# A nanobody against a spider fibronectin type-III domain protein

The starting design is a nanobody that sits on its target, a fibronectin type-III domain-containing protein from Araneoidea, mainly through CDR2 and CDR3. Every structure here, and every gain, loss or tie, is a computed estimate rather than a measurement.

Target sequence: MNSFGKEVILSAEPAEISVDSVEALDSRTALLRWSLEYKGNLPIKRYHLQMKNYSTGGADWLDMDDKISANATSYTVRYLAPAVTYGFQLAAVNEAGHSNWEAKNLTMPADASYDTSKLQMMNLCGGAYR

Starting nanobody: QVQLQESGGGLVQAGGSLRLSCAASGHTSSIRIMGWFRQAPGKEREFVGAIHFFFNYTSYADSVKDRFTISRDNAKNTVYLEMNNLKPEDTAVYYCAARKMLTNYPEEPDEYDYWGQGTQVTVSS

The predicted pose of the binder on its target:
């Protein structure tokens, strides 16, 4: 507490981040990229990534990695299922707490081995399917 | 807490098959990944494969790919390791492991929170 009978909390400003993209690298791997738009008034200690699987009807965000390096600007997620829609949300963490969660969704591509979407692409628009 | 119990180990001839089971008990609703590891005498634990409950995906070490299959019983906290075309180099103690959090590194033993006591598999030449 300081001089006016109430505590003045000098470090209440959270970071602001932007999740710039989530892209499939293949049918089972995604790359998340982000920017730090405002670091707040304390150093970023780490990032916290959570994920949701929209294809199972589950509602909960689950922890993927809660110790991502403060120096990171991207993260590769492995072992995803093809043709599934996932949510990804990220927060920056400092000594005072974490930023708002910033989220993006990605629907993973199908496996290419016997994929009917490849047949759709080969037949193309104008009489083809995708 | 979670407790894991492997079963189904034994002696089998090269080229044969064996199915291991790993039954989970206790606070099992929080498990996200179950993995299989093995350890030959004098060697470090080696990743065999994992089943990702959240991602509905199985992954395998290259040395066992196409010979081993991991599956889960729909109604149970039990996973299986179906081992086919066994070779003498598959001889090891097989361990089941469980993790309560998602991970990008299911092949790393340090990622797992709970471990079974292991079951011996011996493949005779």
């Amino acid at each position: 507490m300081n001089s006016f009978g109430k505590e003045v909390i000098l470090s209440a400003e959270p970071a602001e981040i932007s999740v710039d993209s989530v892209e499939a690298l293949d049918s089972r791997t995604a790359l998340l990229r982000w920017s730090l738009e405002y670091k707040g008034n304390l150093p970023i200690k780490r990032y916290h990534l959570q994920m949701k699987n929209y294809s199972t009807g589950g509602a909960d965000w689950l922890d993927m990695d809660d110790k991502i390096s403060a120096n990171a600007t991207s993260y590769t997620v492995r072992y995803l299922a093809p043709a599934v829609t996932y949510g990804f949300q990220l927060a920056a963490v400092n000594e005072a707490g974490h930023s708002n969660w910033e989220a993006k969704n990605l629907t993973m591509p199908a496996d290419a081995s016997y994929d009917t979407s490849k047949l759709q692409m080969m037949n193309l628009c104008g009489g083809a399917y995708r | 807490q979670v407790q894991l119990q492997e079963s189904g180990g034994g002696l089998v001839q090269a080229g044969g098959s064996l199915r291991l089971s790993c039954a989970a008990s206790g606070h099992t609703s929080s498990i996200r990944i179950m993995g299989w590891f093995r350890q030959a005498p004098g060697k470090e634990r080696e990743f065999v494969g994992a089943i990702h409950f959240f991602f509905n995906y199985t992954s395998y070490a290259d040395s066992v790919k196409d010979r081993f299959t991991i599956s889960r019983d729909n109604a149970k906290n039990t996973v299986y390791l179906e081992m086919n075309n066994l070779k003498p180099e598959d001889t090891a103690v097989y361990y089941c492991a469980a993790r309560k959090m998602l991970t990008n590194y299911p092949e790393e033993p340090d990622e797992y929170d709970y471990w079974g006591q292991g079951t011996q598999v011996t493949v005779s030449s």

Numbering runs sequentially along each chain, not by an antibody scheme. In CDR2, Phe54 and Phe55 cover a largely hydrophobic target patch around Met51, Leu62, Leu80 and Tyr86. CDR3 lies along the target's Leu62 to Asp65 and reaches across to Thr76 through Tyr79, while Arg32 of CDR1 rests against the target's Leu62. This design is the first reference.

## Trial 1: Ser59Asn/Pro106Tyr/Glu107Trp

The binder's Ser59 and Pro106 both lie against the target's Tyr79, and Glu107 hydrogen-bonds to that tyrosine and forms a salt bridge with Arg78. With these mutations installed, the nanobody is predicted to be a far inferior binder. It cannot be placed reliably. Losing the charge pair and crowding Tyr79 with large rings are plausible causes, but the mutations cannot be separated.

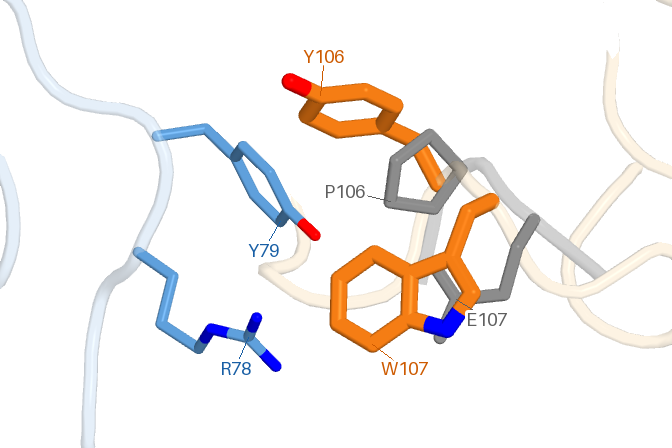
Glu107Trp and Pro106Tyr beside the target's Arg78 and Tyr79, with old side chains gray, new ones orange and target residues blue. In every panel, a dashed line is a polar contact in that particular model; the discussion ignores those that don't recur across predictions.

## Trial 2: Asn104Ala

The binder's Asn104 touches the target's Met64, Val77 and Arg78, and its side chain hydrogen-bonds to the backbone of Thr76 and Arg78. Predicted binding with alanine worsens sharply, and no dependable pose emerges. A methyl group cannot make those bonds, which suggests that they anchor CDR3.

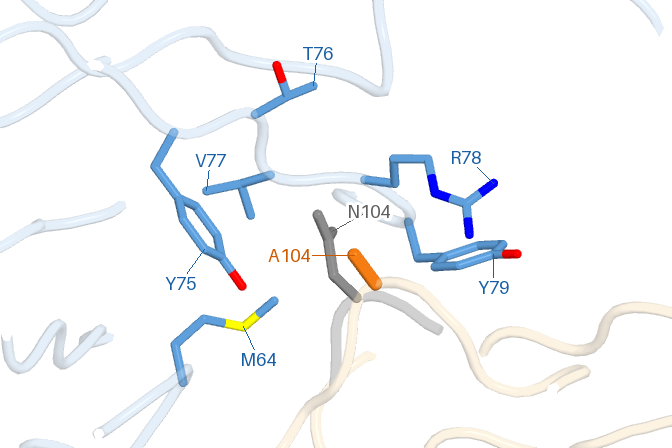
Asn104Ala with the target's Met64 and Tyr75 through Tyr79.

## Trial 3: Ser59Asp

The binder's Ser59 contacts only the target's Tyr79. If this mutation were made, binding would probably be about the same. Aspartate keeps the contact and adds a salt bridge to the target's Arg28, whose benefit may be offset by the cost of desolvating the charges. The reference stays.

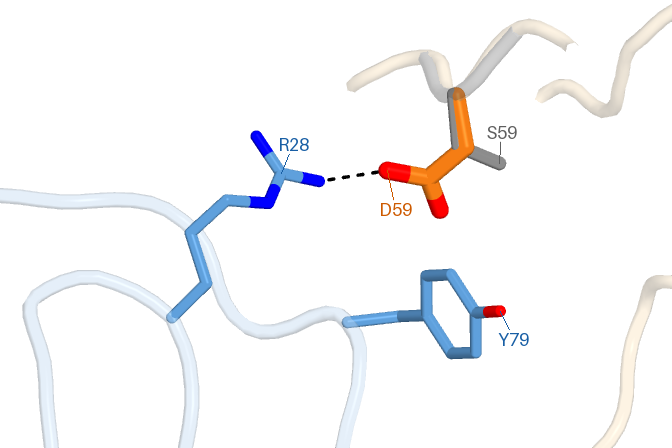
Ser59Asp near the target's Arg28 and Tyr79, with the old binder laid onto the new pose.

## Trial 4: Leu102Thr/Thr103Val/Pro106Val

The binder's Leu102 lies across the target's Leu62, Asp63 and Met64, pairing backbone to backbone with Asp63. Thr103 grazes Met64, and Pro106 meets Tyr79. This variant is computed to bind much more weakly than the reference, with no trustworthy pose. A shorter side chain at 102 and the loss of proline's rigidity could both contribute.

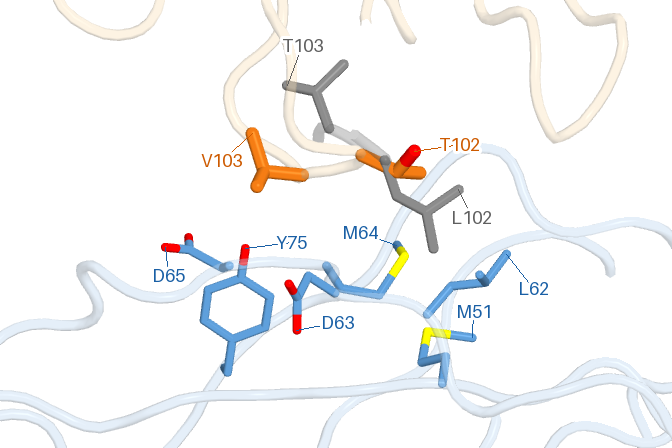
Leu102Thr and Thr103Val near the target's Met51, Leu62 through Asp65 and Tyr75.

## Trial 5: Leu102Tyr

Here the binder's Leu102 changes alone, at its seat on the target's Leu62 to Met64. With tyrosine installed, the nanobody is expected to be an inferior binder. Its placement is uncertain, but a long, rigid ring may fit poorly where the backbone must approach Asp63.

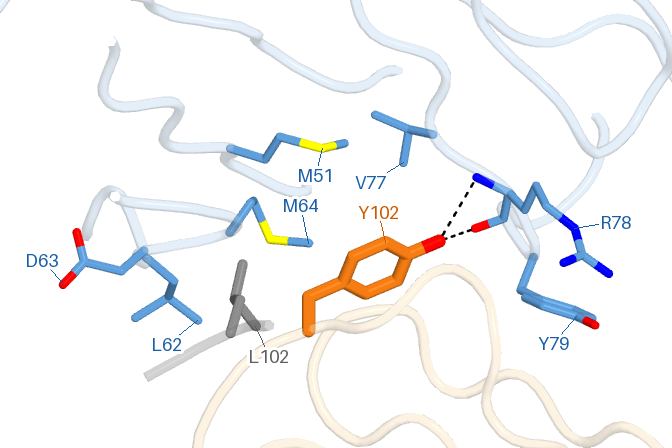
Leu102Tyr with the target's Met51, Leu62 through Met64 and Val77 through Tyr79.

## Trial 6: Asn104Phe

The amide of the binder's Asn104 bonds to the target backbone at Thr76 and Arg78. Modelled binding with phenylalanine worsens, and the complex has no well-defined arrangement. Extra hydrophobic surface apparently cannot replace those polar interactions.

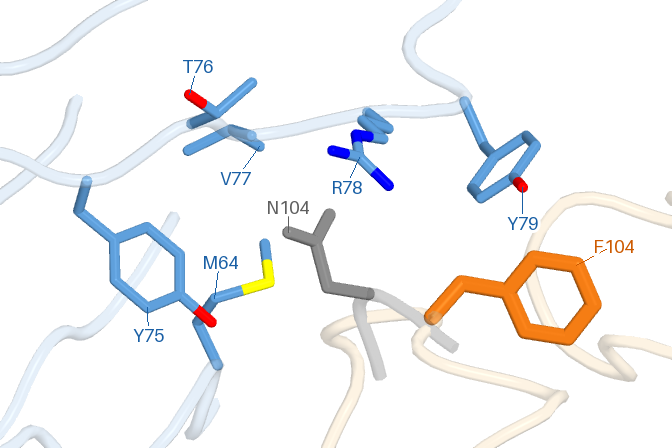
Asn104Phe with the target's Met64 and Tyr75 through Tyr79.

## Trial 7: Phe55Met

The binder's Phe55 nestles among the target's Met51, Tyr79, Leu80 and Tyr86. With methionine there, binding would probably be improved. Met55 keeps Met51, Leu80 and Tyr86 but leaves Tyr79, and the binder's Met101 loses touch with the target's Met64. Lost contacts do not explain a gain, though a flexible chain may settle more comfortably into this patch. This variant becomes the reference.

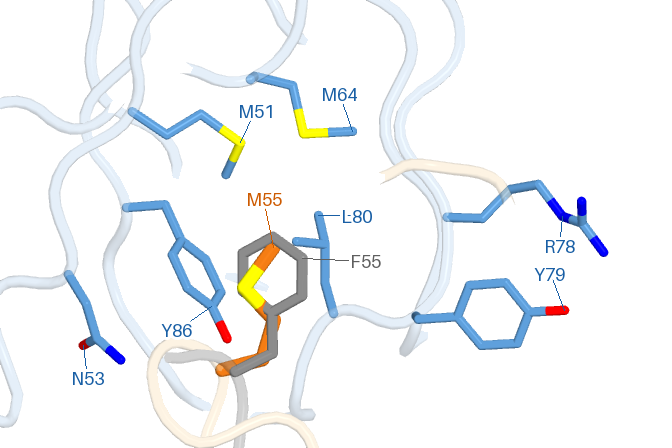
Phe55Met amid the target's Met51, Tyr79, Leu80 and Tyr86.

## Trial 8: Asn104Trp

In the new reference, the binder's Asn104 still bonds to the target's Thr76 and Arg78 backbone. The tryptophan variant is predicted to bind far more weakly, and it finds no convincing pose. Indole can donate a hydrogen bond, but it is probably too bulky and lacks the amide's acceptor.

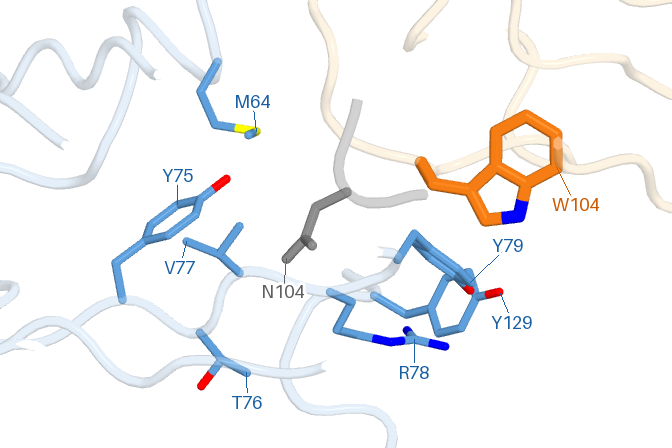
Asn104Trp with the target's Met64, Tyr75 through Tyr79 and Tyr129.

## Trial 9: Asn104Ser

Serine replaces the binder's Asn104, which spans the target's Met64 and Thr76 to Arg78. With it installed, the nanobody is computed to be a poorer binder. Ser104 keeps the hydrogen bonds to Arg78 but loses Thr76, Val77 and Met64. Elsewhere, the binder's Leu102 gains the target's Met51, and Phe54 loses Tyr86. Serine seems too short to do asparagine's whole job.

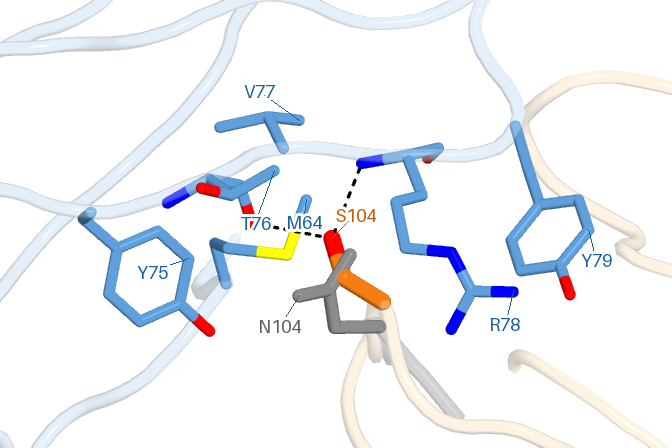
Asn104Ser with the target's Met64 and Tyr75 through Tyr79.

## Trial 10: Leu102Ile

The binder's Leu102 rests on the target's Asp63 and Met64, with its backbone bonded to Asp63. Predicted binding with isoleucine worsens. Ile102 keeps both neighbours and adds Met51, but the backbone hydrogen bond disappears. Branching close to the main chain may disturb that pairing.

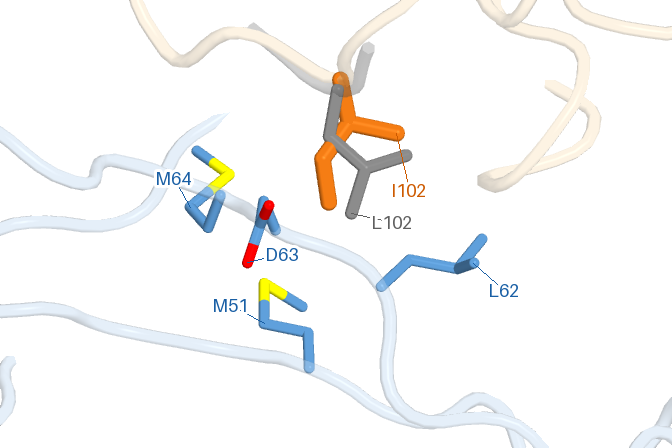
Leu102Ile against the target's Met51, Leu62, Asp63 and Met64.

## Trial 11: Met55Trp/Ser59Asp/Met101Asn

The binder's Met55 touches the target's Met51, Leu80 and Tyr86, Ser59 touches Tyr79, and Met101 lies against Asp63 and Asp65. If these mutations were made, binding would probably be strengthened, so all are carried into the reference.

Trp55 keeps methionine's partners, adds Ala81 and hydrogen-bonds to the Tyr79 backbone. Asp59 pairs with Arg28, while Asn101 only brushes Asp63. The binder's Tyr57 gains the target's Ala81 and Pro82, and Asn104 gains Tyr75, but His52 loses Tyr79 and Phe54 loses Met51 and Tyr86. Fuller coverage by tryptophan is an attractive explanation, since Ser59Asp alone was neutral earlier, but no variant isolates it.

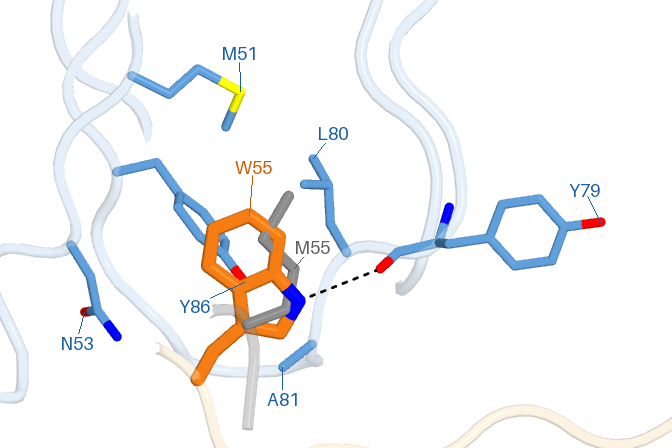
Met55Trp with the target's Met51, Asn53, Tyr79 through Ala81 and Tyr86.

## Trial 12: Phe54Gln

The binder's Phe54 now leans on the target's Leu62 and bonds through its backbone to Asn53. The glutamine variant is predicted to bind more strongly and becomes the reference. Gln54 keeps both interactions, while Trp55 gains the target's Asn53 and gives up Ala81 and its bond to Tyr79. The contacts offer no clear reason. Perhaps the ring had become partly exposed beside tryptophan, and a polar chain suits that edge better.

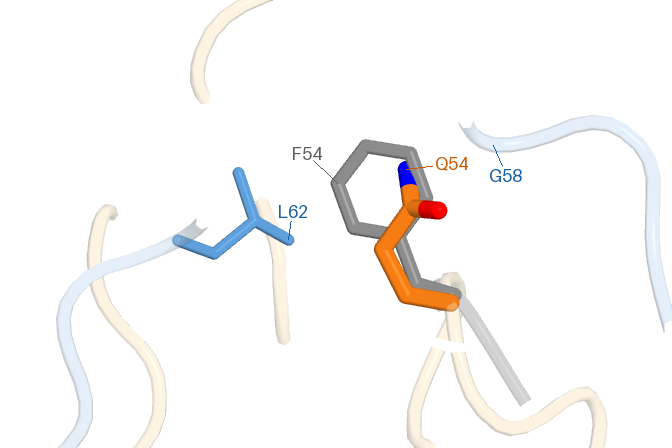
Phe54Gln near the target's Gly58 and Leu62.

## Trial 13: Leu102Ile/Asn104Ser/Asp110Asn

The binder's Leu102 and Asn104 hold the target backbone at Asp63, Thr76 and Arg78, whereas Asp110 has no steady partner. With these mutations installed, the nanobody is expected to be a much inferior binder.

The pose shifts. Ile102 pairs with the backbone of the target's Asp66, and Ser104 bonds to Met64, Tyr75 and Arg78. The binder's Asn101 and Thr103 find Asp66 and Asp65, but Arg32 loses Leu62, Gln54 loses Asn53 and Trp55 loses Met51. CDR3 seems to slip out of register at the other loops' expense.

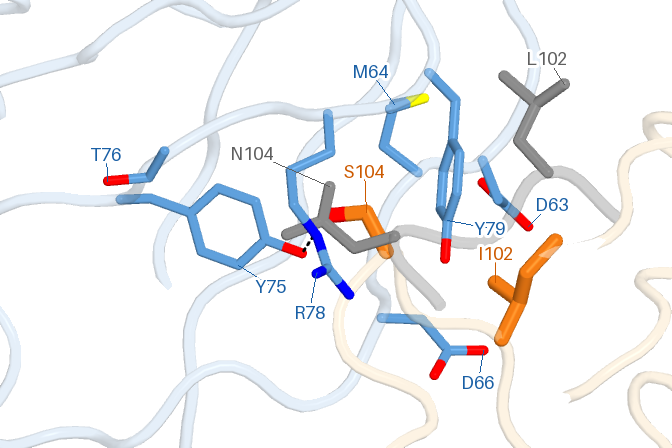
Asn104Ser and Leu102Ile with the target's Asp63, Met64, Asp66, Tyr75, Thr76 and Arg78.

## Trial 14: Asn104Ser

Serine is tried alone in the current reference, where the binder's Asn104 engages the target's Tyr75 through Arg78. Computed binding worsens greatly, this time without a reliable pose. The changes accumulated elsewhere apparently do not make the amide dispensable.

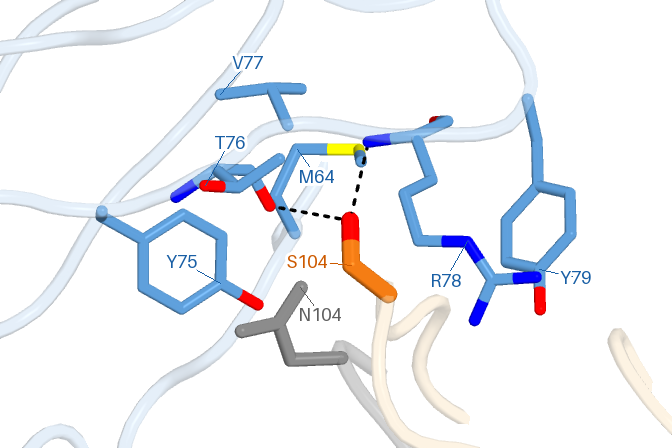
Asn104Ser with the target's Met64 and Tyr75 through Tyr79.

## Trial 15: Pro106Asp

The binder's Pro106 sits against the target's Tyr79. If aspartate replaced it, binding would probably be severely compromised. No credible pose is found. Proline likely supplies both a nonpolar face for the tyrosine and a restraint on the loop, and aspartate offers neither.

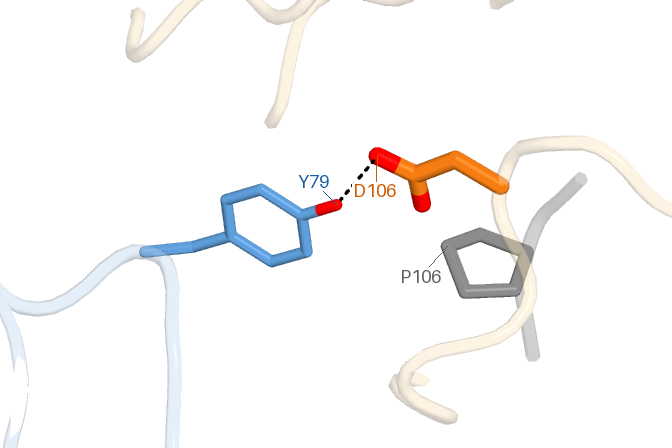
Pro106Asp beside the target's Tyr79.

## Trial 16: Asn104Ser/Asp110Asn/Glu111Asn

The binder's Asn104 grips the target's Thr76 and Arg78 backbone, while Asp110 and Glu111 make no lasting target contact. This variant is predicted to bind far more weakly than the reference and cannot be positioned with confidence. Asn104Ser alone does comparable damage, so little can be inferred about the acidic residues.

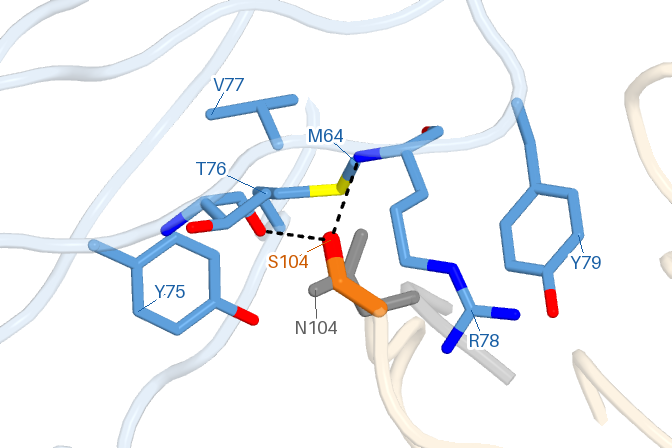
Asn104Ser with the target's Met64 and Tyr75 through Tyr79.

## Trial 17: Glu111Asn

The binder's Glu111, in CDR3, has no consistent contact with the target. With asparagine installed, the nanobody is computed to be a far poorer binder, and its pose is unresolved. Interface contacts do not explain this. The glutamate may support the loop's conformation.

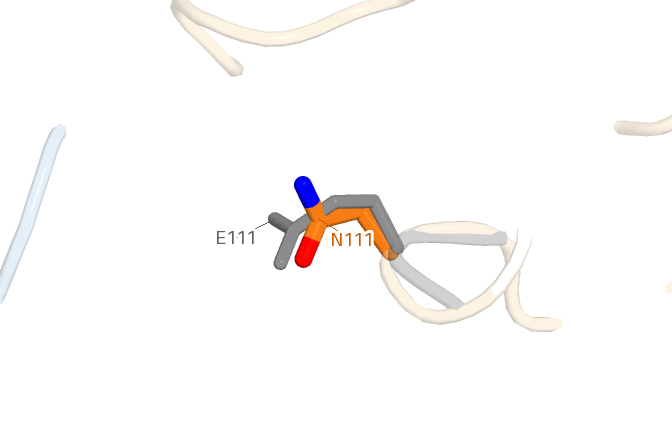
Glu111Asn, with the variant laid onto the earlier design's pose and no target residue close enough to draw.

## Trial 18: Tyr105Glu

The binder's Tyr105 lies against the target's Arg78. Predicted binding with glutamate worsens markedly, leaving no secure pose. A new salt bridge might seem available, but the binder's Glu107 already pairs with that arginine. The ring probably offers packing that another negative charge cannot replace.

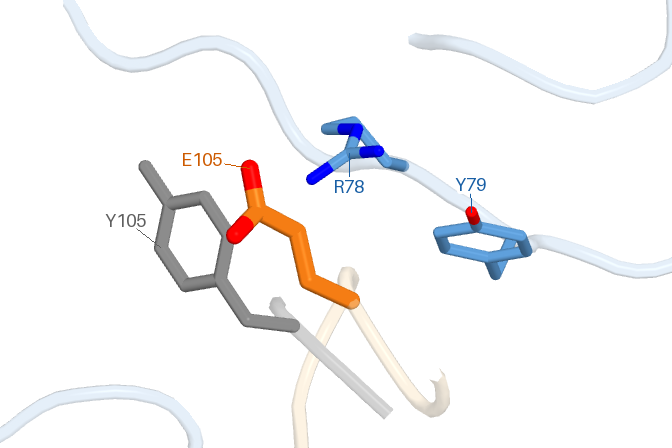
Tyr105Glu near the target's Arg78 and Tyr79, with the variant laid onto the earlier design's pose.

## The resulting design and what the target favors

The best design comes from trial 12 and carries Phe54Gln/Phe55Trp/Ser59Asp/Met101Asn. It is predicted to bind far better than the start, with a confidently modelled interface.

Final nanobody: QVQLQESGGGLVQAGGSLRLSCAASGHTSSIRIMGWFRQAPGKEREFVGAIHFQWNYTDYADSVKDRFTISRDNAKNTVYLEMNNLKPEDTAVYYCAARKNLTNYPEEPDEYDYWGQGTQVTVSS

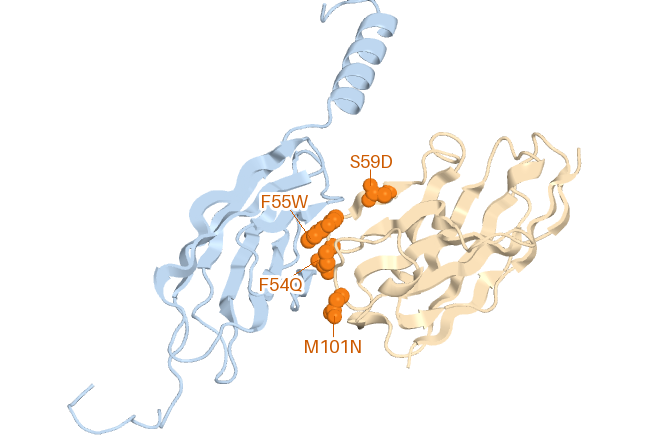
The whole final complex, with the target pale blue, the binder pale orange and side chains that differ from the start as orange spheres.

The predictions favor conserving the centre of CDR3. Binder position 102 suits leucine, lying over the target's Leu62 to Met64 with its backbone paired to Asp63. Position 104 wants asparagine, whose amide reaches the backbone of both Thr76 and Arg78. Tyr105 and Pro106 supply rings against the target's Arg78 and Tyr79, and Glu107 bonds to both, although it was never changed alone.

CDR2 has more room for change. The models favor methionine or, in combination, tryptophan at binder position 55, against the target's Met51, Leu80 and Tyr86. Beside tryptophan they prefer glutamine to phenylalanine at 54. Aspartate at 59 complements the target's Arg28 but brings no predicted gain alone.

The computed results argue against shrinking or enlarging Asn104, putting isoleucine or tyrosine at 102, and placing acids at 105 or 106. They also caution against treating a CDR3 residue such as Glu111 as free to change simply because it makes no steady contact with the target.